Reshaping a minibinder for a Kutzneria protein

A tryptophan sits in a loop near the start of the target chain, beside a stretch of beta strands. The target is a polyketide cyclase/dehydrase/lipid transport protein from Kutzneria, possibly just one domain of it, and the binder is a helical miniprotein of 81 residues.

Target sequence: MTEDDAGRPLIHWPAGFTPERADCFCHAETTVPAPPAVVFDVLTDVAAWPSWVPGVSAITHLGGPLRTQCTFDVDMRGERFEVLVAECRPPNRVGWTAIAAEVQVYQSWLLVAARPCTRVITEVVAVGPVAAAYRESRPSWSDNITRHWLHALGMLAEKKVRTS

Starting binder: MDEEDRELAVEIFRFFLRRKVREYRRNGDPRRKRRYLRRLLFLLALRVSGGGDRDRFMRAFRDYLRSNGIDADAVLALAER

Predicted complex (target, then binder):
Amino acid sequence: MTEDDAGRPLIHWPAGFTPERADCFCHAETTVPAPPAVVFDVLTDVAAWPSWVPGVSAITHLGGPLRTQCTFDVDMRGERFEVLVAECRPPNRVGWTAIAAEVQVYQSWLLVAARPCTRVITEVVAVGPVAAAYRESRPSWSDNITRHWLHALGMLAEKKVRTS
Amino acid sequence: MDEEDRELAVEIFRFFLRRKVREYRRNGDPRRKRRYLRRLLFLLALRVSGGGDRDRFMRAFRDYLRSNGIDADAVLALAER
């Protein structure tokens, strides 16, 4: 089950990381012409992120395939995030938390089969002084970053299907 | 329901707490140690102010710091500035 009775995505948030209490919240979704397993494999191939995820310049300390409690570091737009994978349920769900000096992010991904496509949903909450500053000065900035990531994922997953 | 979400939040907190305490213990530079203490306080502040189980986070923080020879009260005193 991926939605509640109102059609909202079933995303479980750690206590204190709910959209209602976050300094920033973003919901984004799209439909990708690829099966969930293809989309999931592209999304969770973290070692490849620097080649296609906008703003990501490096991945370090990645020990193997993504799974729950896997950790790694991401250099993104001049900031180092320490990442902990909180949930990984192929091919439908992955979520992680990431922390930097003055911000912590929780990001969740849902991949729902809509054959022959996948409905890809991501939601991000951010808390801390950096997130609060963006809410006040540039409230659409986090949406733009998230939508760029989602668009790039869709293009890459579709390309992978076409070349298979 | 709510208990599963609370357990997840505490496990995330413990993970980063352990990581920051390890960094604190490995650094001999007093200035770097103060920076790591402020990062510990940031983690705690996020959890306590976020509407979670404040007592659960505070207890985990104090217990873990004490077991590692870190004076939790001295660290918390930095938050009062």
């Amino acid at each position: 089950m991926t939605e509640d009775d109102a059609g909202r995505p079933l995303i479980h948030w750690p206590a204190g990381f709910t959209p209602e209490r976050a300094d920033c919240f973003c919901h984004a979704e799209t439909t990708v012409p690829a099966p969930p397993a293809v989309v999931f494999d592209v999304l969770t191939d973290v070692a490849a992120w620097p080649s296609w995820v906008p703003g990501v310049s490096a991945i370090t300390h990645l020990g193997g395939p993504l799974r729950t409690q896997c950790t790694f570091d991401v250099d993104m737009r001049g900031e180092r995030f320490e990442v902990l994978v909180a949930e990984c349920r192929p091919p439908n769900r992955v979520g992680w938390t990431a922390i930097a000096a003055e911000v912590q992010v929780y990001q969740s991904w849902l991949l729902v089969a809509a054959r022959p496509c996948t409905r890809v949903i991501t939601e991000v909450v951010a808390v801390g002084p950096v997130a609060a500053a963006y809410r006040e000065s540039r409230p659409s900035w986090s949406d733009n970053i998230t939508r760029h990531w989602l668009h790039a994922l869709g293009m890459l997953a579709e390309k992978k299907v076409r070349t298979s | 329901m709510d208990e599963e979400d609370r357990e997840l939040a505490v496990e995330i907190f413990r993970f980063f707490l352990r990581r920051k305490v390890r960094e604190y213990r490995r650094n001999g530079d007093p200035r770097r140690k103060r920076r790591y203490l402020r990062r510990l306080l940031f983690l705690l502040a996020l959890r306590v102010s976020g509407g979670g189980d404040r007592d659960r986070f505070m207890r985990a923080f104090r217990d873990y710091l004490r077991s590692n020879g870190i004076d939790a009260d001295a660290v918390l005193a930095l938050a009062e500035r």

All structures here, and all gains or losses in binding, come from computation rather than measurement. Each candidate is compared with the baseline, the best design so far. Names such as W13 always mean target residues, while binder residues go by position.

Problem. The first helix takes D to L at position 5, which touches W13 and bonds to A15 backbone to backbone, and R to E at position 19, which forms salt bridges with D73 and E82. Would I regret ordering this?

Solution. Probably: predicted binding worsens, and the baseline stays. The binder cannot be placed reliably, perhaps because the new glutamate repels those acids.

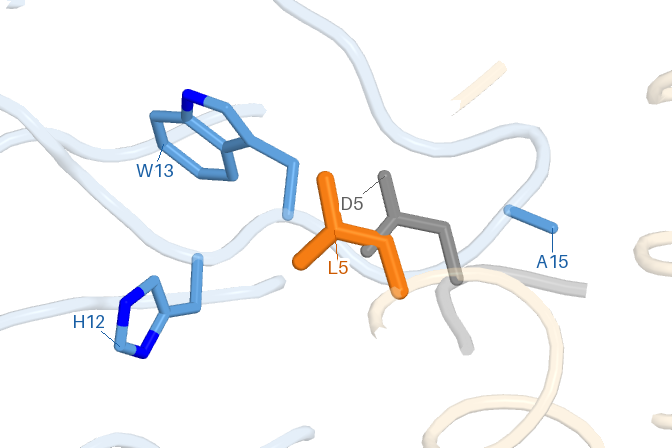
D to L at position 5 near H12, W13 and A15, with the old side chain gray, the new one orange and target residues blue. In every panel, a dashed line is a polar contact in that particular model; the text follows the consensus of the predictions, so the two can differ.

Problem. Take R to Y at position 19, again the partner of D73 and E82, and L to F at position 46, which lies against Q104 and V127 from the second helix. Is this a weaker or stronger partner?

Solution. Far stronger, the prediction says, and both replacements enter the baseline. The binder repositions. Tyrosine covers E82, I99, A100 and A101 and hydrogen-bonds to the A101 backbone, while phenylalanine meets G16, R21 and V127. The rings plausibly bury more surface, though neither is tested separately.

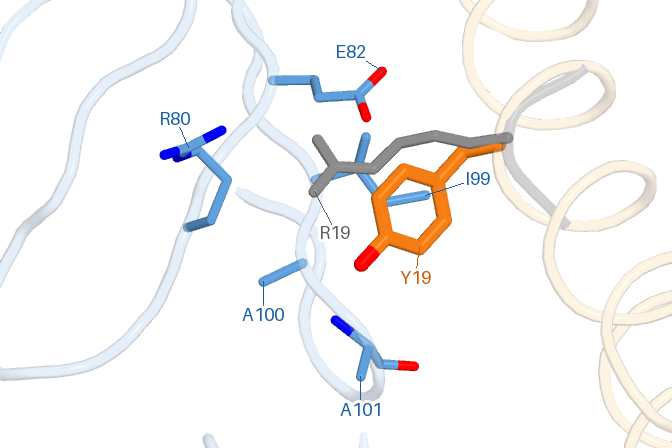
R to Y at position 19 near E82, I99, A100 and A101, with the old binder laid onto the new pose.

Problem. Consider A to G at position 9, which grazes A15, and K to Y at position 20, which hydrogen-bonds to the A101 backbone. Would this bind more weakly or strongly than the baseline?

Solution. More strongly, by prediction, so both are kept. Tyrosine retains that bond, adds one to Q104 and leans on I99. Glycine skims P14 and A15, possibly letting the helix sit closer.

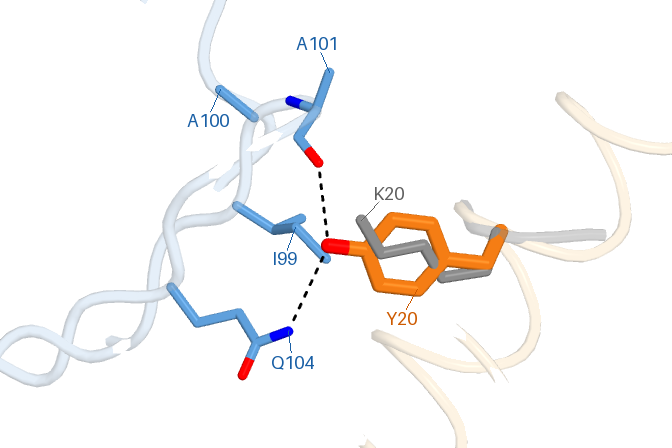
K to Y at position 20 near I99, A100, A101 and Q104.

Problem. This candidate has L to M at position 8, against P14 and A86; Y to F at position 24, without lasting target contact; and F to Q at position 46, against R21 and V127. Is that likely to hurt?

Solution. Yes, the modelled interaction suffers, and the baseline stands. Methionine loses P14, position 24 stays uninvolved, and glutamine only brushes G16 and V127. Lost nonpolar packing is a likely cause.

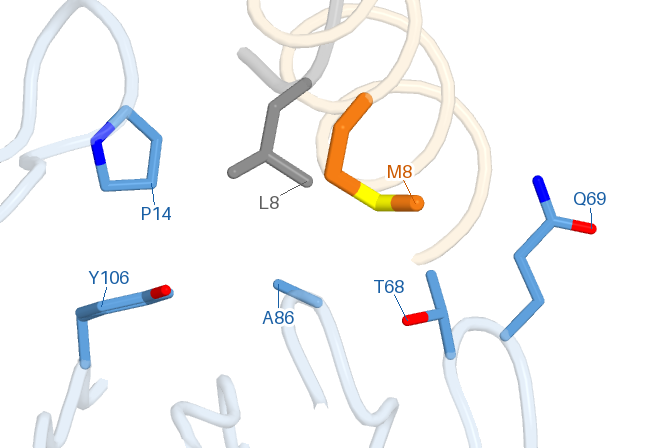
L to M at position 8 near P14, Q69, A86 and Y106.

Problem. Take I to V at position 12, nestled among P14, F17, T97 and Y106. Would I regret ordering it?

Solution. No, predicted binding improves, and valine is adopted. It gives up F17 but keeps the rest, while position 5 gains a hydrogen bond to H12 and position 11 reaches L84. The smaller side chain may seat the helix better.

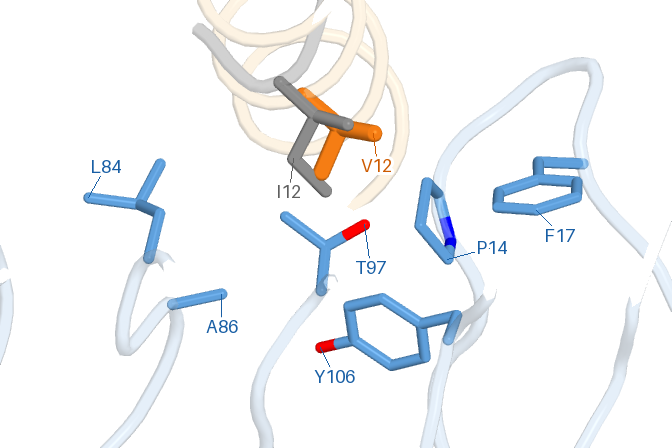
I to V at position 12 near P14, F17, T97 and Y106.

Problem. Combine E to R at position 4, near E87 and salt-bridged to R89; D to E at position 5, bonded to H12 and A15; and R to F at position 47, against G16 and F17. Is this partner weaker or stronger?

Solution. Stronger, it appears from the model, and all three carry forward. Arginine hydrogen-bonds to H12, despite approaching the positive R89 and R93. Glutamate adds a bond to the W13 backbone, and phenylalanine rests against F17. A closer grip on this loop may explain the gain.

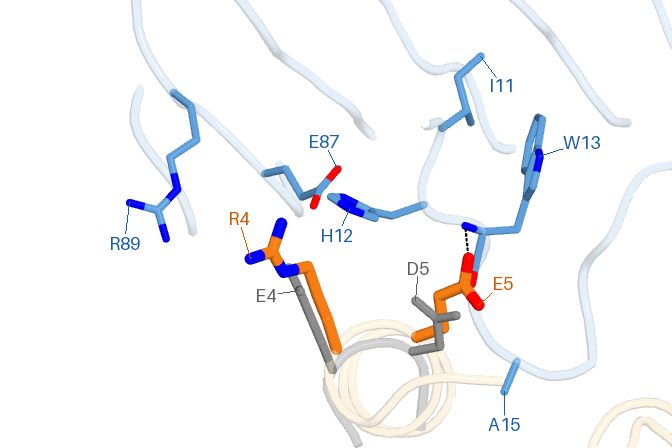
D to E at position 5 and E to R at position 4 near H12, W13, A15 and R89.

Problem. Consider G to A at position 9, just short of P14 and A15, and F to S at position 15, which spans E82, V83, L84, T97 and I99. Would binding be weaker or stronger?

Solution. Much weaker, according to the computation, and neither is kept. Alanine presses against P14 and A15, and serine reaches only L84. Uncovering the largely nonpolar strand surface is probably costly, though alanine may contribute.

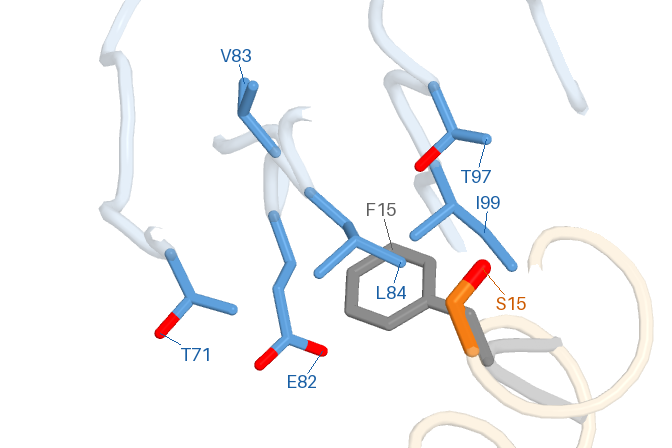
F to S at position 15 near E82, V83, L84, T97 and I99.

Problem. This candidate has E to R at position 5, which holds H12, W13 and A15; L to R at position 43, against Q104; and F to V at position 47, against F17. Is the interaction likely to suffer?

Solution. Yes, predicted binding falls sharply, so the baseline remains. No dependable arrangement emerges, leaving no contacts to explain the loss.

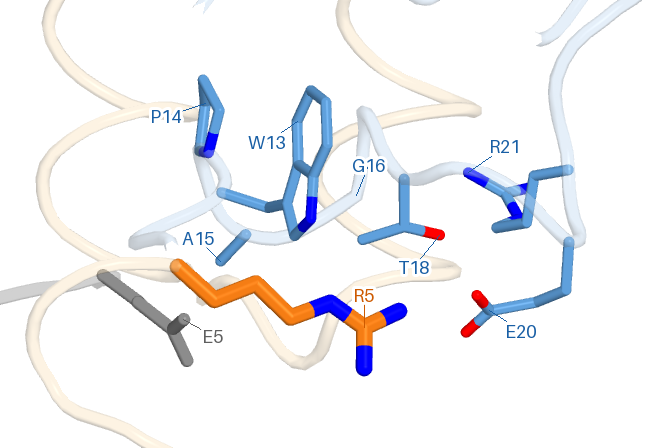
E to R at position 5 near W13, P14 and A15, with the candidate laid onto the earlier design's pose.

Problem. Take F to V at position 15, the ring across the strands, and Y to W at position 20, which touches I99 and bonds to A101 and Q104. Would I regret this order?

Solution. Probably, since computed binding worsens; both are dropped. Valine retains only L84 and T97, and tryptophan finds no stable contact. One seems too small, the other poorly shaped for tyrosine's place.

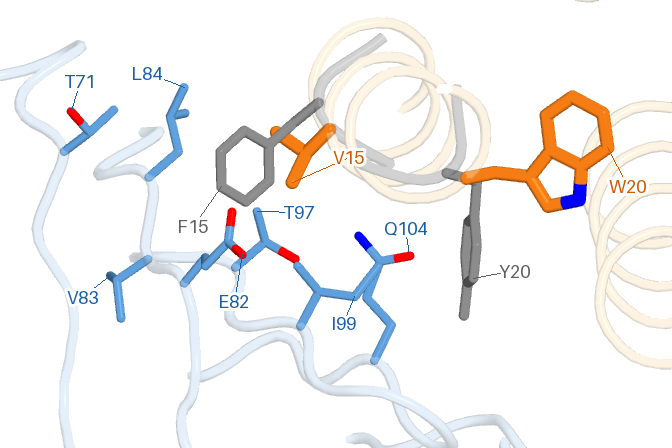
F to V at position 15 and Y to W at position 20 near L84, T97, I99 and Q104.

Problem. Consider F to L at position 57, in the third helix and grazing A15. Is this a weaker or stronger partner?

Solution. Apparently neither in the model, and the baseline holds. Leucine stays clear of the target, suggesting that the original contact matters little.

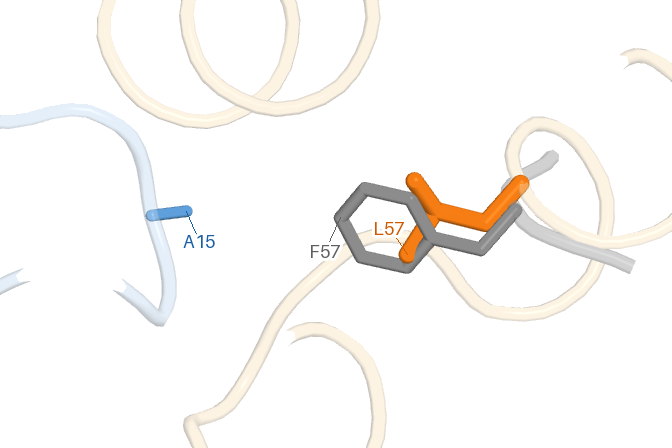
F to L at position 57 near A15.

Problem. Pair G to A at position 9, beside P14 and A15, with G to K at position 50, in a loop brushing G16 and R21. Would this bind more weakly or strongly?

Solution. Far more weakly, the prediction indicates, and both glycines stay. Alanine again meets P14 and A15. Lysine contacts G16 and R21 and forms a backbone bond with G16, but position 46 loses R21 and position 5 loses its bond to W13. Crowding at either glycine could be responsible.

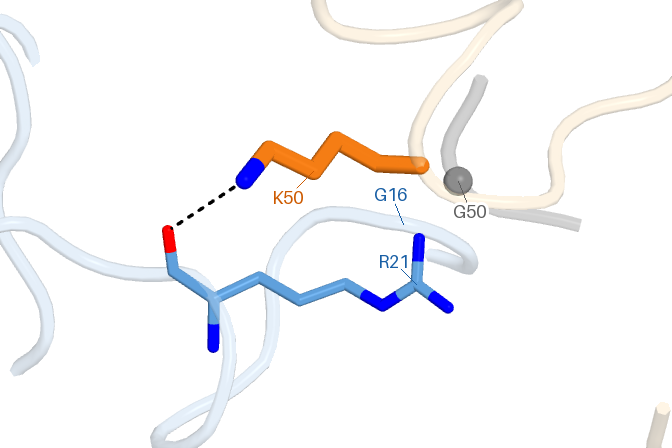
G to K at position 50 near G16 and R21.

Problem. Take Y to W at position 19, which covers E82 and I99 through A101 and bonds to the A101 backbone. Is that likely to hurt?

Solution. No, predicted binding is about the same, and tyrosine remains. Tryptophan covers the same residues without the bond, so a broad ring may matter more than the hydroxyl.

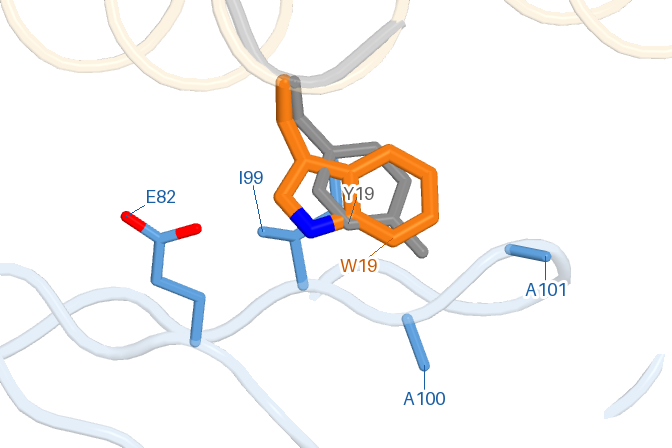
Y to W at position 19 near E82, I99, A100 and A101.

Problem. Combine E to Q at position 5, on the W13 loop; F to E at position 15, across the strands; and F to R at position 16, against F17, T97, I99 and Q104. Would I regret ordering it?

Solution. Very probably: modelled binding is far worse, and nothing carries forward. The binder has no trustworthy placement. Burying charges where the rings sat is a plausible cause.

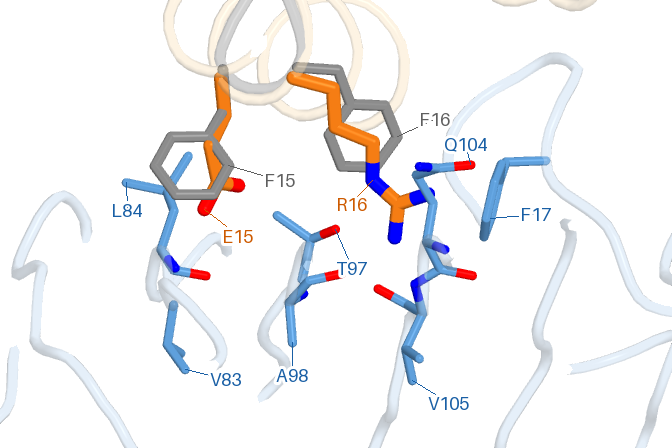
F to R at position 16 and F to E at position 15 near F17, L84, T97 and Q104, with the candidate laid onto the earlier design's pose.

Problem. Consider F to W at position 16, between F17 and the strands, and G to Y at position 50, skimming G16 and R21. Is this partner weaker or stronger?

Solution. Weaker, by prediction, so the baseline stays. Tyrosine meets R21 and forms a backbone bond with G16. The binder moves: tryptophan occupies the patch position 15 held, that ring slides toward Q69 and T71, and position 12 loses T97 and Y106. Extra bulk seems to displace the helix.

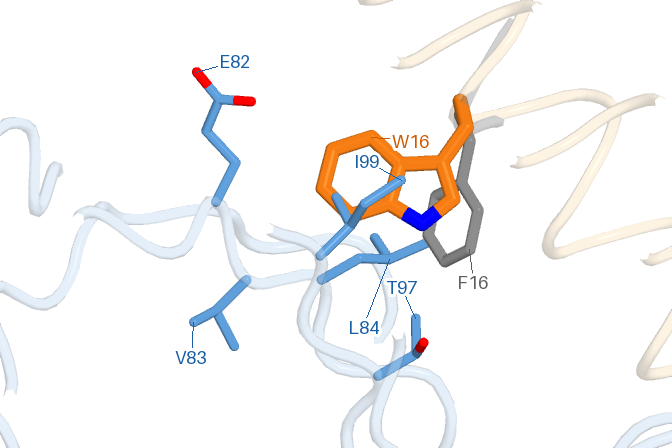
F to W at position 16 near E82, L84, T97 and I99, with the old binder laid onto the new pose.

Problem. This candidate has E to K at position 5, holding H12, W13 and A15; L to V at position 8, against H12, P14, A86 and E87; and E to M at position 11, touching Q69 and L84. Would binding weaken or strengthen?

Solution. Probably neither; the predictions are roughly equal, and the baseline stands. Lysine keeps only the backbone bond to A15, and valine only P14. Methionine spreads over T68, Q69, L84 and A86, perhaps compensating.

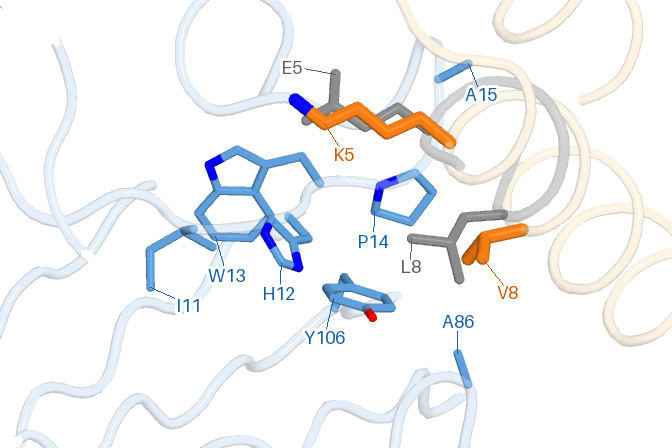
E to K at position 5 and L to V at position 8 near H12, W13, P14 and A86.

Problem. Take R to L at position 4, bonded to H12 near R89 and R93, and R to N at position 39, bonded to Q104. Is this likely to hurt?

Solution. No, the computed interaction is about level, and neither is adopted. Leucine still touches H12, and asparagine bonds to E102 and the A101 backbone. These peripheral contacts seem exchangeable.

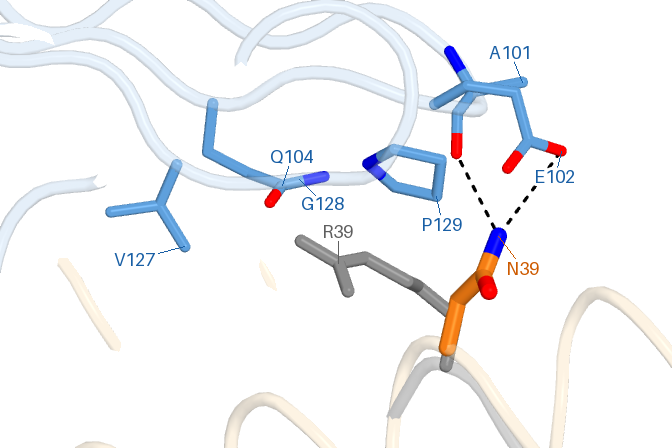
R to N at position 39 near A101, E102 and Q104.

Problem. Consider S to E at position 49, which hydrogen-bonds to R21. Would I regret ordering it?

Solution. Not really; predicted binding is essentially unchanged, and serine stays. Despite its opposite charge, glutamate only grazes R21, with no salt bridge.

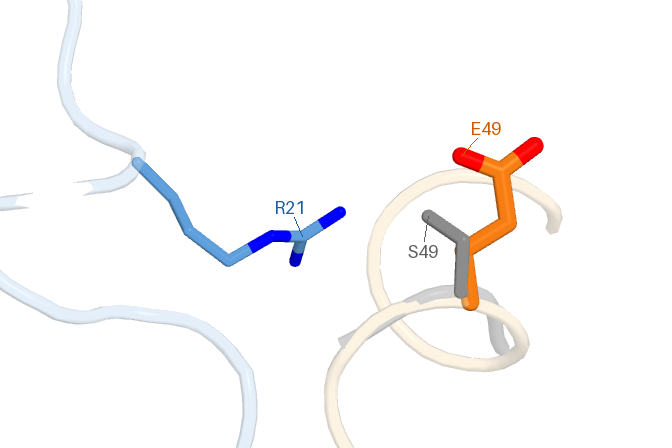
S to E at position 49 near R21.

The best design is the baseline established by the replacements at positions 4, 5 and 47. Its interface is modelled with confidence, and it is predicted to bind far better than the start.

Final binder: MDERERELGVEVFRFFLRYYVREYRRNGDPRRKRRYLRRLLFLLAFFVSGGGDRDRFMRAFRDYLRSNGIDADAVLALAER

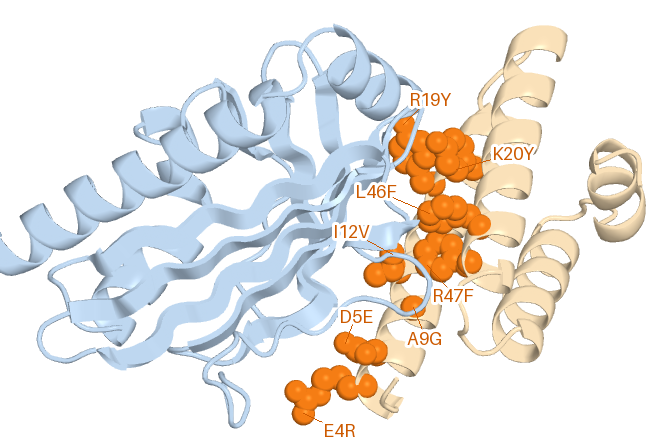
The final complex, with the target pale blue, the binder pale orange and side chains that differ from the start as orange spheres.

The predictions favor a first helix that lays aromatic rings across the target's strands: F at positions 15 and 16 over L84, T97 and I99, Y or W at 19 near A100, and Y at 20 reaching A101 and Q104. Position 12 does better with V than I beside P14. On the second helix, the favored design has F at 46 and 47 against F17, with 46 also covering R21 and V127. Positions 4, 5, 39 and 49 appear more flexible.

The predictions argue against small or charged residues at 15, charge or extra bulk at 16, an acid at 19, and replacing the glycines at 9 and 50. These warnings all come from combined replacements, so each is an inference about which change does the harm.